Scientist: Our target is a PilZ domain-containing protein from Acidobacteriota; PilZ domains are best known as bacterial sensors of cyclic di-GMP. The binder is a nanobody, numbered straight along its chain.
Target sequence: MEQRAQRRTKAMIPVRLSGTDARGEIFEETLEAQDVSRRGLSVLTRRDLAVSSTISIVIPGRGRFQPGQGPSDFLVDATVVRVEKSGDLNRIALRFVGATLATYSAETV
Starting nanobody: EVQLVESGGGLVQTGDSLRLSCAASGSDSIISIMAWFRQAPGKQRELVARVGFYGSTDYADFAKVRFTISRDTAKQTVYLQMSSLRPEDTAVYYCAVLADGIAYWGQGTQVTVSS

Predicted structure:
Amino acid sequence: MEQRAQRRTKAMIPVRLSGTDARGEIFEETLEAQDVSRRGLSVLTRRDLAVSSTISIVIPGRGRFQPGQGPSDFLVDATVVRVEKSGDLNRIALRFVGATLATYSAETV
Amino acid sequence: EVQLVESGGGLVQTGDSLRLSCAASGSDSIISIMAWFRQAPGKQRELVARVGFYGSTDYADFAKVRFTISRDTAKQTVYLQMSSLRPEDTAVYYCAVLADGIAYWGQGTQVTVSS
């Protein structure tokens, strides 16, 4: 019997990505963000995405907090800034355009 | 269900401009991507341009200089401004939107560019 240590991944945040892939196909996927910062995130996907292409992102519950309604979703456009092959998957680095993910900092103040 | 109403196609001469419009209605779903595709006779449908939530755009190589996509979120309408039209731009142009994981397509508008 293999005993696996239970580990929490640092960035267990579901994100919904929408766009057109390198073949021009419209897609939407829900993926787990690997890393998240104020200005971007990364994901793993089988899709081929082109550097400089635009991806629309929804991060559930990470938008502005509104009294009586709780946090909204974070909606943002992003640019593919890096694609790294990793076996059968692509690690895609995305930079947000025009918005930053600042909700956690604002809550602690 | 999202309904798409396309307009603005027609017959024009080489060098002319056209503006295509596509209005989305019928659902309060978030529309994440609005796009224009085209299909010339005997060819596969191809992306022309797309626009995201806040106006970030992406264009096919043939469209980068001559075409401009834009989005009016208040009207849920996407536009394609086409300039310096050429006979090879002759195609049926389709509006497409992505809402709640579902792709919706318009019926298409014919653009014909004569020499």
How does the starting design sit?

Colleague: Mostly against target strands. From CDR1, Ile30 packs on Leu75, Ile33 lies against Ser18 and Gly19, and Ser32 hydrogen-bonds to Ser18. CDR2 does much of the work: Phe53 and Tyr54 cover Leu75 and Val76, Arg50 and Asp58 hydrogen-bond around Thr54, and backbone hydrogen bonds from residues 53, 54 and 56 reach Asp77. Leu98 in CDR3 and framework residues Phe37 and Trp105 pack on the target's Ile26. Keep in mind that the structures and the binding verdicts are all calculated; none of them is a laboratory measurement.

Scientist: Start with Ile33His in CDR1, where isoleucine packs on target Ser18 and Gly19. Does it make the association less stable?

Colleague: Yes, the complex is predicted to be less stable, so the starting design remains the current lead. His33 has no reliably placed position, so its contacts can't be read. Perhaps the broad, polar ring fits poorly beside those small residues.

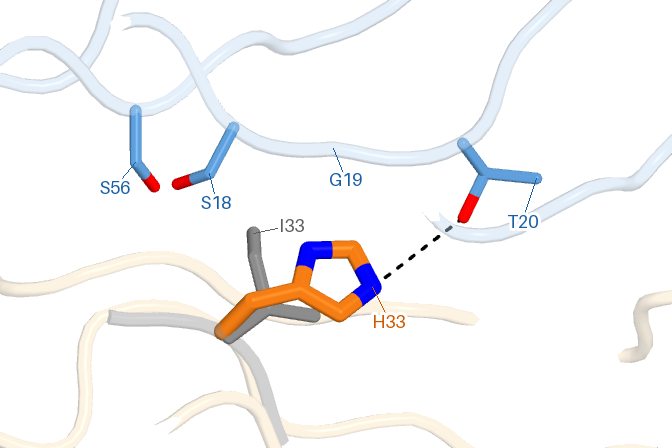
Ile33His beside target Ser18, Gly19, Thr20 and Ser56, with the old side chain gray, the new one orange and the target's residues blue. The close-ups each come from a single predicted structure, whose polar contacts are dashed; the text counts only contacts that most of the models share.

Scientist: Next, Phe53Asn in CDR2. The phenylalanine packs on Ser56, Val58, Leu75 and Val76, and its backbone hydrogen-bonds to Asp77. Does the binder attach better than before?

Colleague: No, it is expected to attach less well, and the current lead stays. The model can't place Asn53 with confidence. A likely reason is that a small, polar side chain is a poor substitute for an aromatic ring over Val58, Leu75 and Val76.

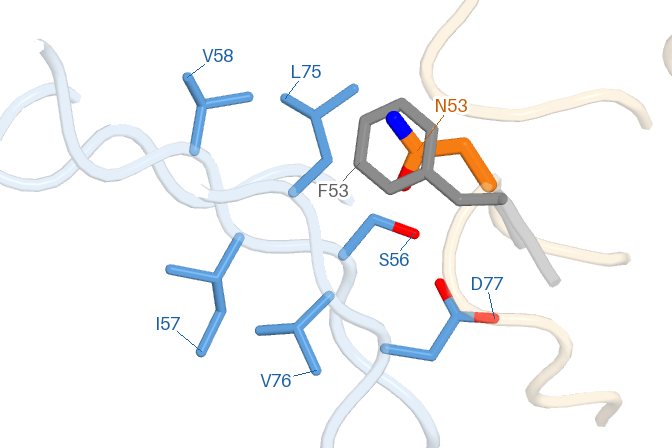
Phe53Asn laid onto the earlier design's pose, near target Ser56, Ile57, Val58, Leu75, Val76 and Asp77.

Scientist: Now a double substitution, Ile33Val with Phe53Val. The old residues are the two we just discussed, with the same contacts. How does this design bind compared with the current lead?

Colleague: More weakly, by prediction, so it isn't adopted. Neither valine gets a trustworthy position. Both side chains shrink while staying hydrophobic, so lost contact area may be the cause, but the pair can't tell us which change matters.

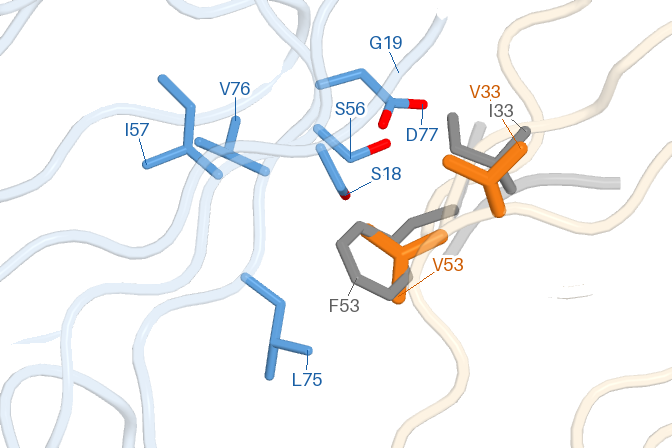
Ile33Val and Phe53Val near target Ser18, Gly19, Ser56, Ile57, Leu75, Val76 and Asp77.

Scientist: Ala103Val, in CDR3. The alanine makes no steady contact with the target. Statement: this substitution would impair recognition. True?

Colleague: Not true; recognition is predicted to improve greatly, and this design becomes the current lead. Val103 packs on target Ile26, and the backbone of Gly55 gains a hydrogen bond to Asp77. Arg50 gives up its packing on Gly19 and a hydrogen bond to the backbone of Thr20. The gain probably comes from added hydrophobic contact with Ile26.

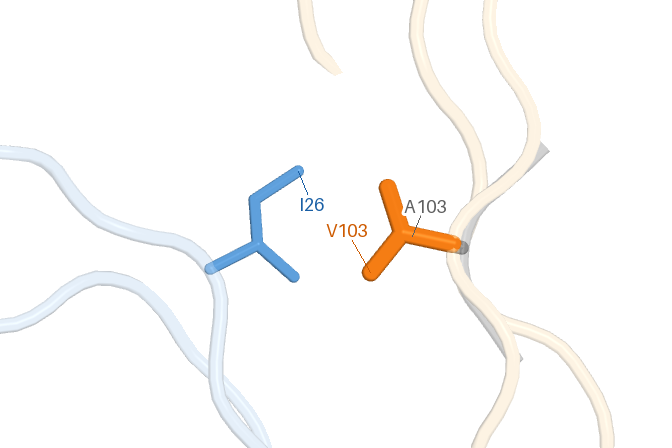
Ala103Val near target Ile26.

Scientist: Leu98Ala, also in CDR3. In the current lead, the leucine packs on Ser18, Ile26 and Glu28. Does trimming it make the association less stable?

Colleague: No, the association is predicted to become more stable, and Leu98Ala is carried forward. Ala98 touches only Glu28, but Ser32 now hydrogen-bonds to Glu28, and Ile30 reaches Val58 and Asp73. In exchange, the backbone hydrogen bonds from Ser32 to Ser56 and from Gly55 to Asp77 disappear, as does Asp58's packing on Ser53. The smaller side chain may make room for the new CDR1 contacts.

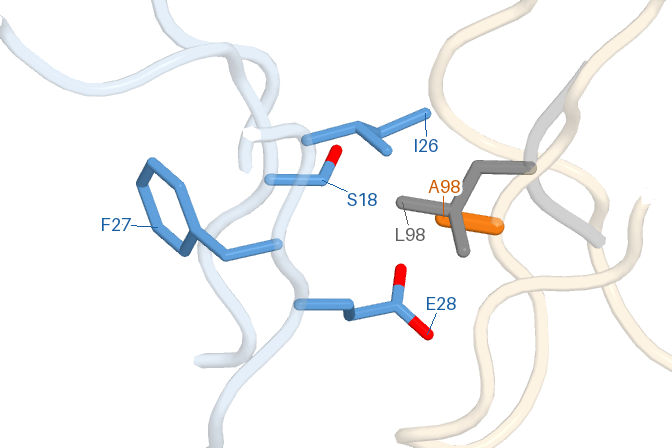
Leu98Ala near target Ser18, Ile26, Phe27 and Glu28.

Scientist: Ser32Thr in CDR1. The serine hydrogen-bonds to Ser18 and Glu28. Does the binder attach better with threonine?

Colleague: No, it is predicted to attach far less well, and the current lead stands. Thr32 keeps both hydrogen bonds, so they don't explain the drop. Elsewhere, Ile30 loses Val58 and Asp73, and Phe53 loses Ser56. The extra methyl group may crowd a tight spot and disturb its neighbours.

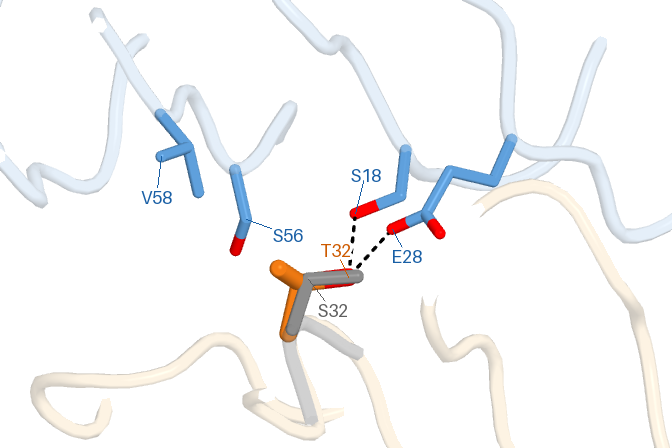
Ser32Thr near target Ser18, Glu28, Ser56 and Val58.

Scientist: Asp58His in CDR2. The aspartate's side chain hydrogen-bonds to both the backbone and the side chain of Thr54. How does the variant bind compared with the current lead?

Colleague: Far more weakly, according to the prediction, so Asp58 stays. His58 makes no steady contact with the target. Losing both hydrogen bonds to Thr54 is the likeliest reason.

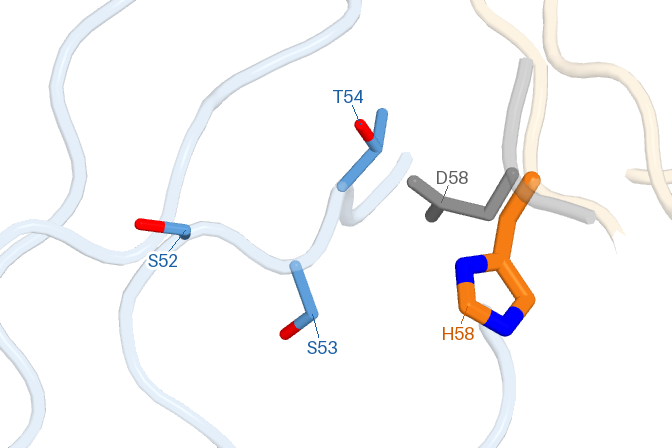
Asp58His near target Ser52, Ser53 and Thr54.

Scientist: Tyr54Ala in CDR2. The tyrosine packs on Leu75 and Val76, and its backbone hydrogen-bonds to Asp77. Statement: the substitution would impair recognition. True?

Colleague: True, recognition is predicted to be impaired, and the current lead is unchanged. Ala54 keeps the backbone hydrogen bond but loses the packing. Ile30 also leaves Asp73, although Ser32 gains a backbone hydrogen bond to Ser56 and Arg50 packs on Thr54. The missing ring may contribute, but the contacts don't settle it.

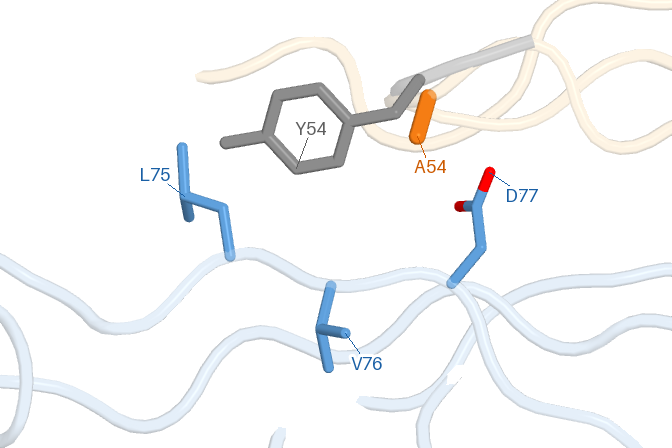
Tyr54Ala near target Leu75, Val76 and Asp77.

Scientist: And Tyr54Leu, replacing the same tyrosine with the same contacts? Does a hydrophobic side chain there make the association less stable?

Colleague: Yes, much less stable by prediction, so Tyr54 remains. Leu54 still packs on Val76 and keeps the backbone hydrogen bond to Asp77. Ser32 gains a backbone hydrogen bond to Ser56, while Ile30 loses Asp73 and Phe53 loses Val76. Those modest shifts don't account for so large a fall.

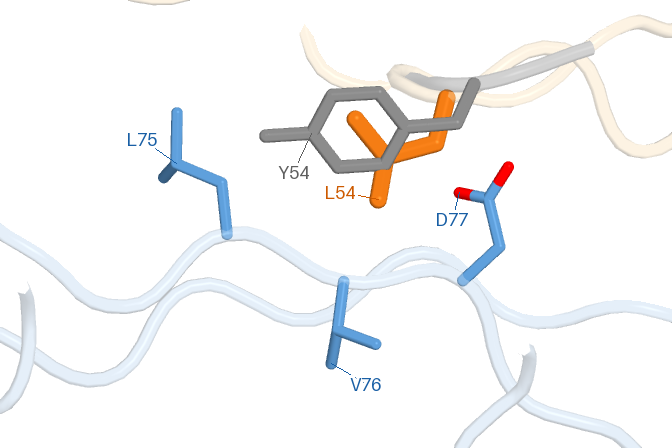
Tyr54Leu near target Leu75, Val76 and Asp77.

Scientist: Phe53Val again, this time alone and in the current lead. The phenylalanine still packs on Ser56, Val58, Leu75 and Val76, with its backbone hydrogen bond to Asp77. Does the binder attach better?

Colleague: No, about as before, by prediction, so the substitution isn't adopted. Val53 packs on Ser56 and Leu75, and its backbone hydrogen-bonds to Ser56 and Asp77. Tyr54 adds Asp77 and Gly98, and Arg50 adds Thr54. Against that, Asp58 loses its hydrogen bond to the backbone of Thr54, Ala99 its backbone hydrogen bond to Glu28, and Asp100 its salt bridge with Arg16. Gains and losses may roughly cancel.

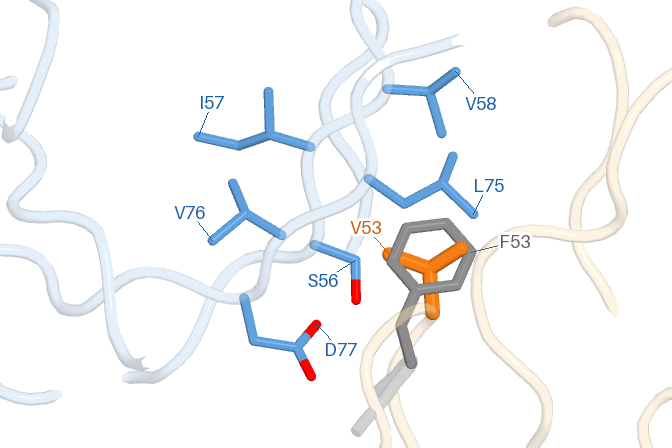
Phe53Val near target Ser56, Ile57, Val58, Leu75, Val76 and Asp77.

Scientist: Another pair: Ile33Ser in CDR1 and Ser56Ala in CDR2. Ile33 packs on Ser18, Gly19 and Ile26. The binder's Ser56 packs on Thr54 and Asp77, and hydrogen-bonds to Asp77 through both backbone and side chain. How does this design compare with the current lead?

Colleague: It is predicted to bind more tightly, and both substitutions are carried forward. Ser33 hydrogen-bonds to target Ser18. Ala56 keeps its packing and backbone hydrogen bond, losing only the side-chain one. Ser32 gains a backbone hydrogen bond to the target's Ser56, Leu47 reaches Gly24 and Asp58 packs on Ser53, while Ile30 leaves Asp73. The small, polar Ser33 may suit Ser18, but the pair doesn't show which change helps.

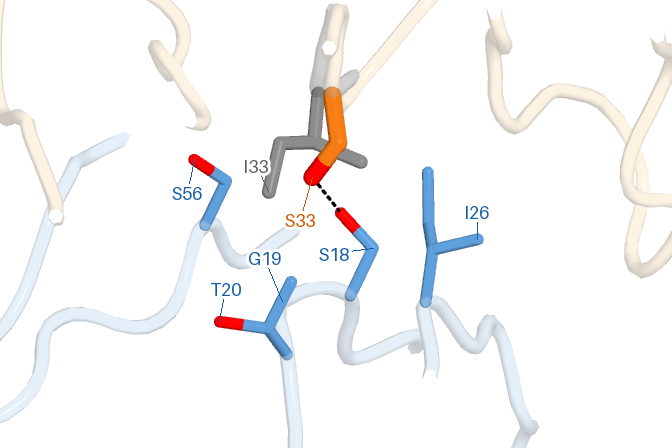
Ile33Ser near target Ser18, Gly19, Thr20, Ile26 and Ser56.

Scientist: Ser33Asp with Gly52Tyr, then. Ser33 hydrogen-bonds to Ser18, and Gly52, in CDR2, only grazes Ser56 and Asp77. Statement: together they would impair recognition. True?

Colleague: True, and severely, by prediction; the current lead stays. Neither new side chain settles into a dependable position. The added negative charge, the bulk of tyrosine in place of glycine, or both could be at fault.

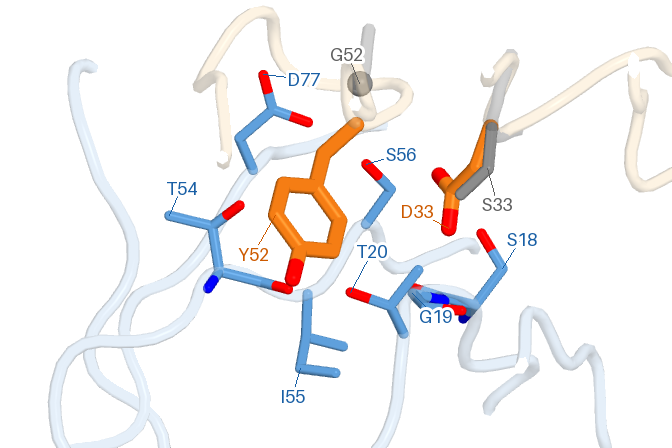
Ser33Asp and Gly52Tyr laid onto the earlier design's pose, near target Ser18, Gly19, Thr20, Thr54, Ile55, Ser56 and Asp77.

Scientist: Ala98Lys in CDR3. The alanine packs on Glu28, and lysine carries the opposite charge. Does the substitution make the association less stable?

Colleague: Yes, far less stable by prediction, so Ala98 is kept. Lys98 has no well-defined position, and no salt bridge to Glu28 can be claimed. The long side chain is probably too large for this spot, whatever its charge offers.

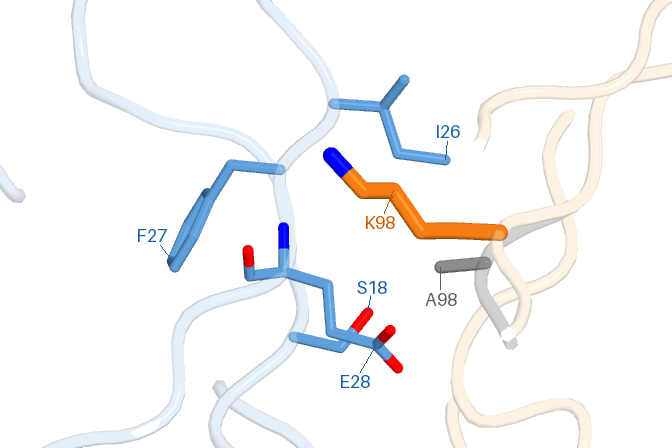
Ala98Lys near target Ser18, Ile26, Phe27 and Glu28.

Scientist: Phe53Arg in CDR2. The phenylalanine has its usual packing on Ser56, Val58, Leu75 and Val76, plus the backbone hydrogen bond to Asp77. Does the binder attach better with arginine?

Colleague: No, it is expected to attach less well, and the current lead holds. Arg53 packs only on Leu75, though it keeps the backbone hydrogen bond. Tyr54 packs on Asp77 and Gly55 gains a backbone hydrogen bond there, but Ser32 loses its hydrogen bonds to Ser18 and Glu28, and Asp100 loses its salt bridge with Arg16. A charged side chain is probably a poor match for this largely hydrophobic patch.

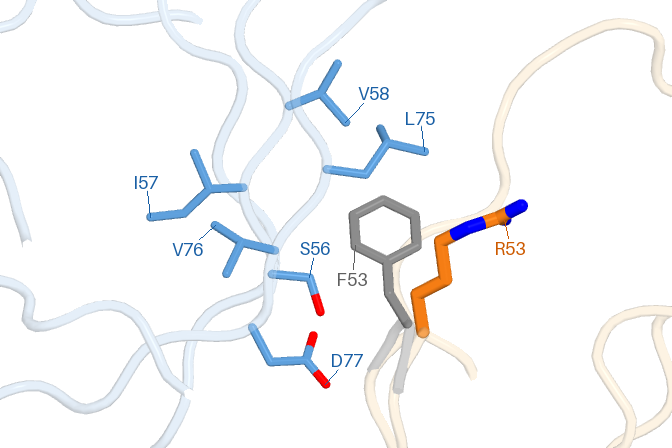
Phe53Arg near target Ser56, Ile57, Val58, Leu75, Val76 and Asp77.

Scientist: Tyr54Arg, next door. The tyrosine packs on Leu75 and Val76, with a backbone hydrogen bond to Asp77. How does the variant bind compared with the current lead?

Colleague: Just about as the current lead does, by prediction, so it isn't adopted. Only the backbone hydrogen bond to Asp77 remains. Arginine's positive charge near the acidic Asp77 might offset the lost packing, though no side-chain contact confirms it.

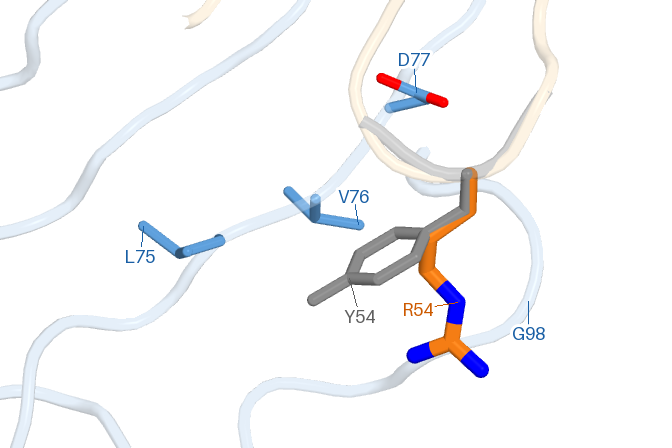
Tyr54Arg near target Leu75, Val76, Asp77 and Gly98.

Scientist: Ile30Val in CDR1 with Ala96Arg in CDR3. Ile30 packs on Val58 and Leu75, and Ala96 packs on Ile26. Statement: the pair would impair recognition. True?

Colleague: True, recognition is predicted to be far poorer, and neither change is kept. Both new side chains lack a reliable placement. A large, charged arginine against Ile26 is the more obvious suspect, but the pair leaves that unproven.

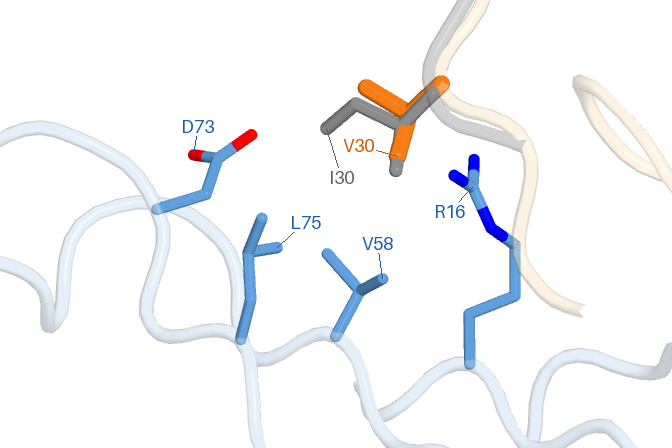
Ile30Val laid onto the earlier design's pose, near target Arg16, Val58, Asp73 and Leu75.

Scientist: Tyr54Phe. It removes only the hydroxyl from a tyrosine that packs on Leu75 and Val76 and whose backbone hydrogen-bonds to Asp77. Is the association less stable?

Colleague: No, stability is predicted to be about the same, so the current lead stays. Phe54 keeps all those contacts and also packs on Asp77, while Ser32 loses its backbone hydrogen bond to Ser56. The hydroxyl has no recorded contact of its own, which fits the small effect.

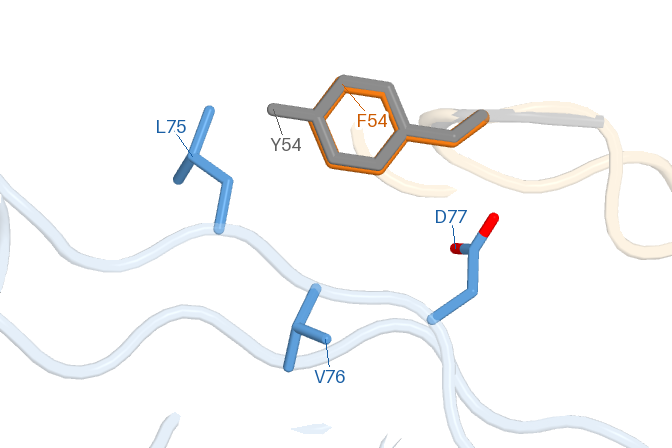
Tyr54Phe near target Leu75, Val76 and Asp77.

Scientist: Which design finishes best?

Colleague: The one carrying Ala103Val, Leu98Ala, Ile33Ser and Ser56Ala, predicted to bind far better than the starting design.
Final nanobody: EVQLVESGGGLVQTGDSLRLSCAASGSDSIISSMAWFRQAPGKQRELVARVGFYGATDYADFAKVRFTISRDTAKQTVYLQMSSLRPEDTAVYYCAVAADGIVYWGQGTQVTVSS

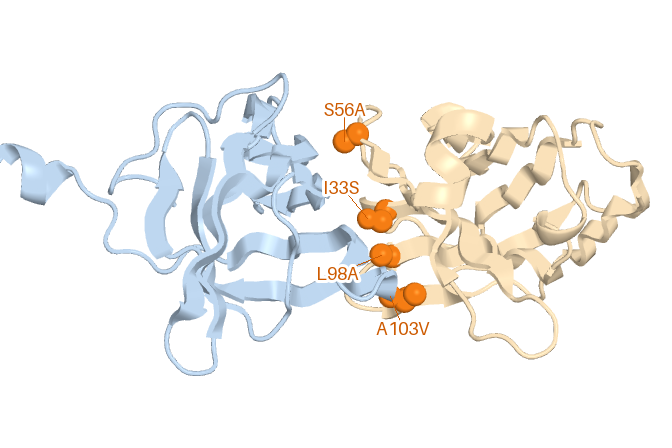
The whole final complex, with the target pale blue, the binder pale orange and the side chains that differ from the start as orange spheres.

Scientist: So what does this target want from a binder?

Colleague: The predictions favor a hydrophobic contact at its Ile26, and Val103 supplies one, with Phe37, Ala96 and Trp105 alongside. Position 98 should stay small: alanine beats leucine, and lysine fares badly. Keep serine at 32, since even threonine costs a great deal, and aspartate at 58 for its hydrogen bonds to Thr54.

Over Val58, Leu75 and Val76, position 53 favors a hydrophobic side chain. Phenylalanine serves well and valine roughly matches it in the later background, while asparagine and arginine do worse. Position 54 takes tyrosine, phenylalanine or arginine about equally, but not alanine or leucine, a pattern that packing alone doesn't explain.

Some lessons stay tentative. Serine at 33 and alanine at 56 look favorable only as a pair. Aspartate at 33, tyrosine at 52, valine at 30 and arginine at 96 are best avoided for now, but each was tried only in a failing pair, so the blame can't be assigned.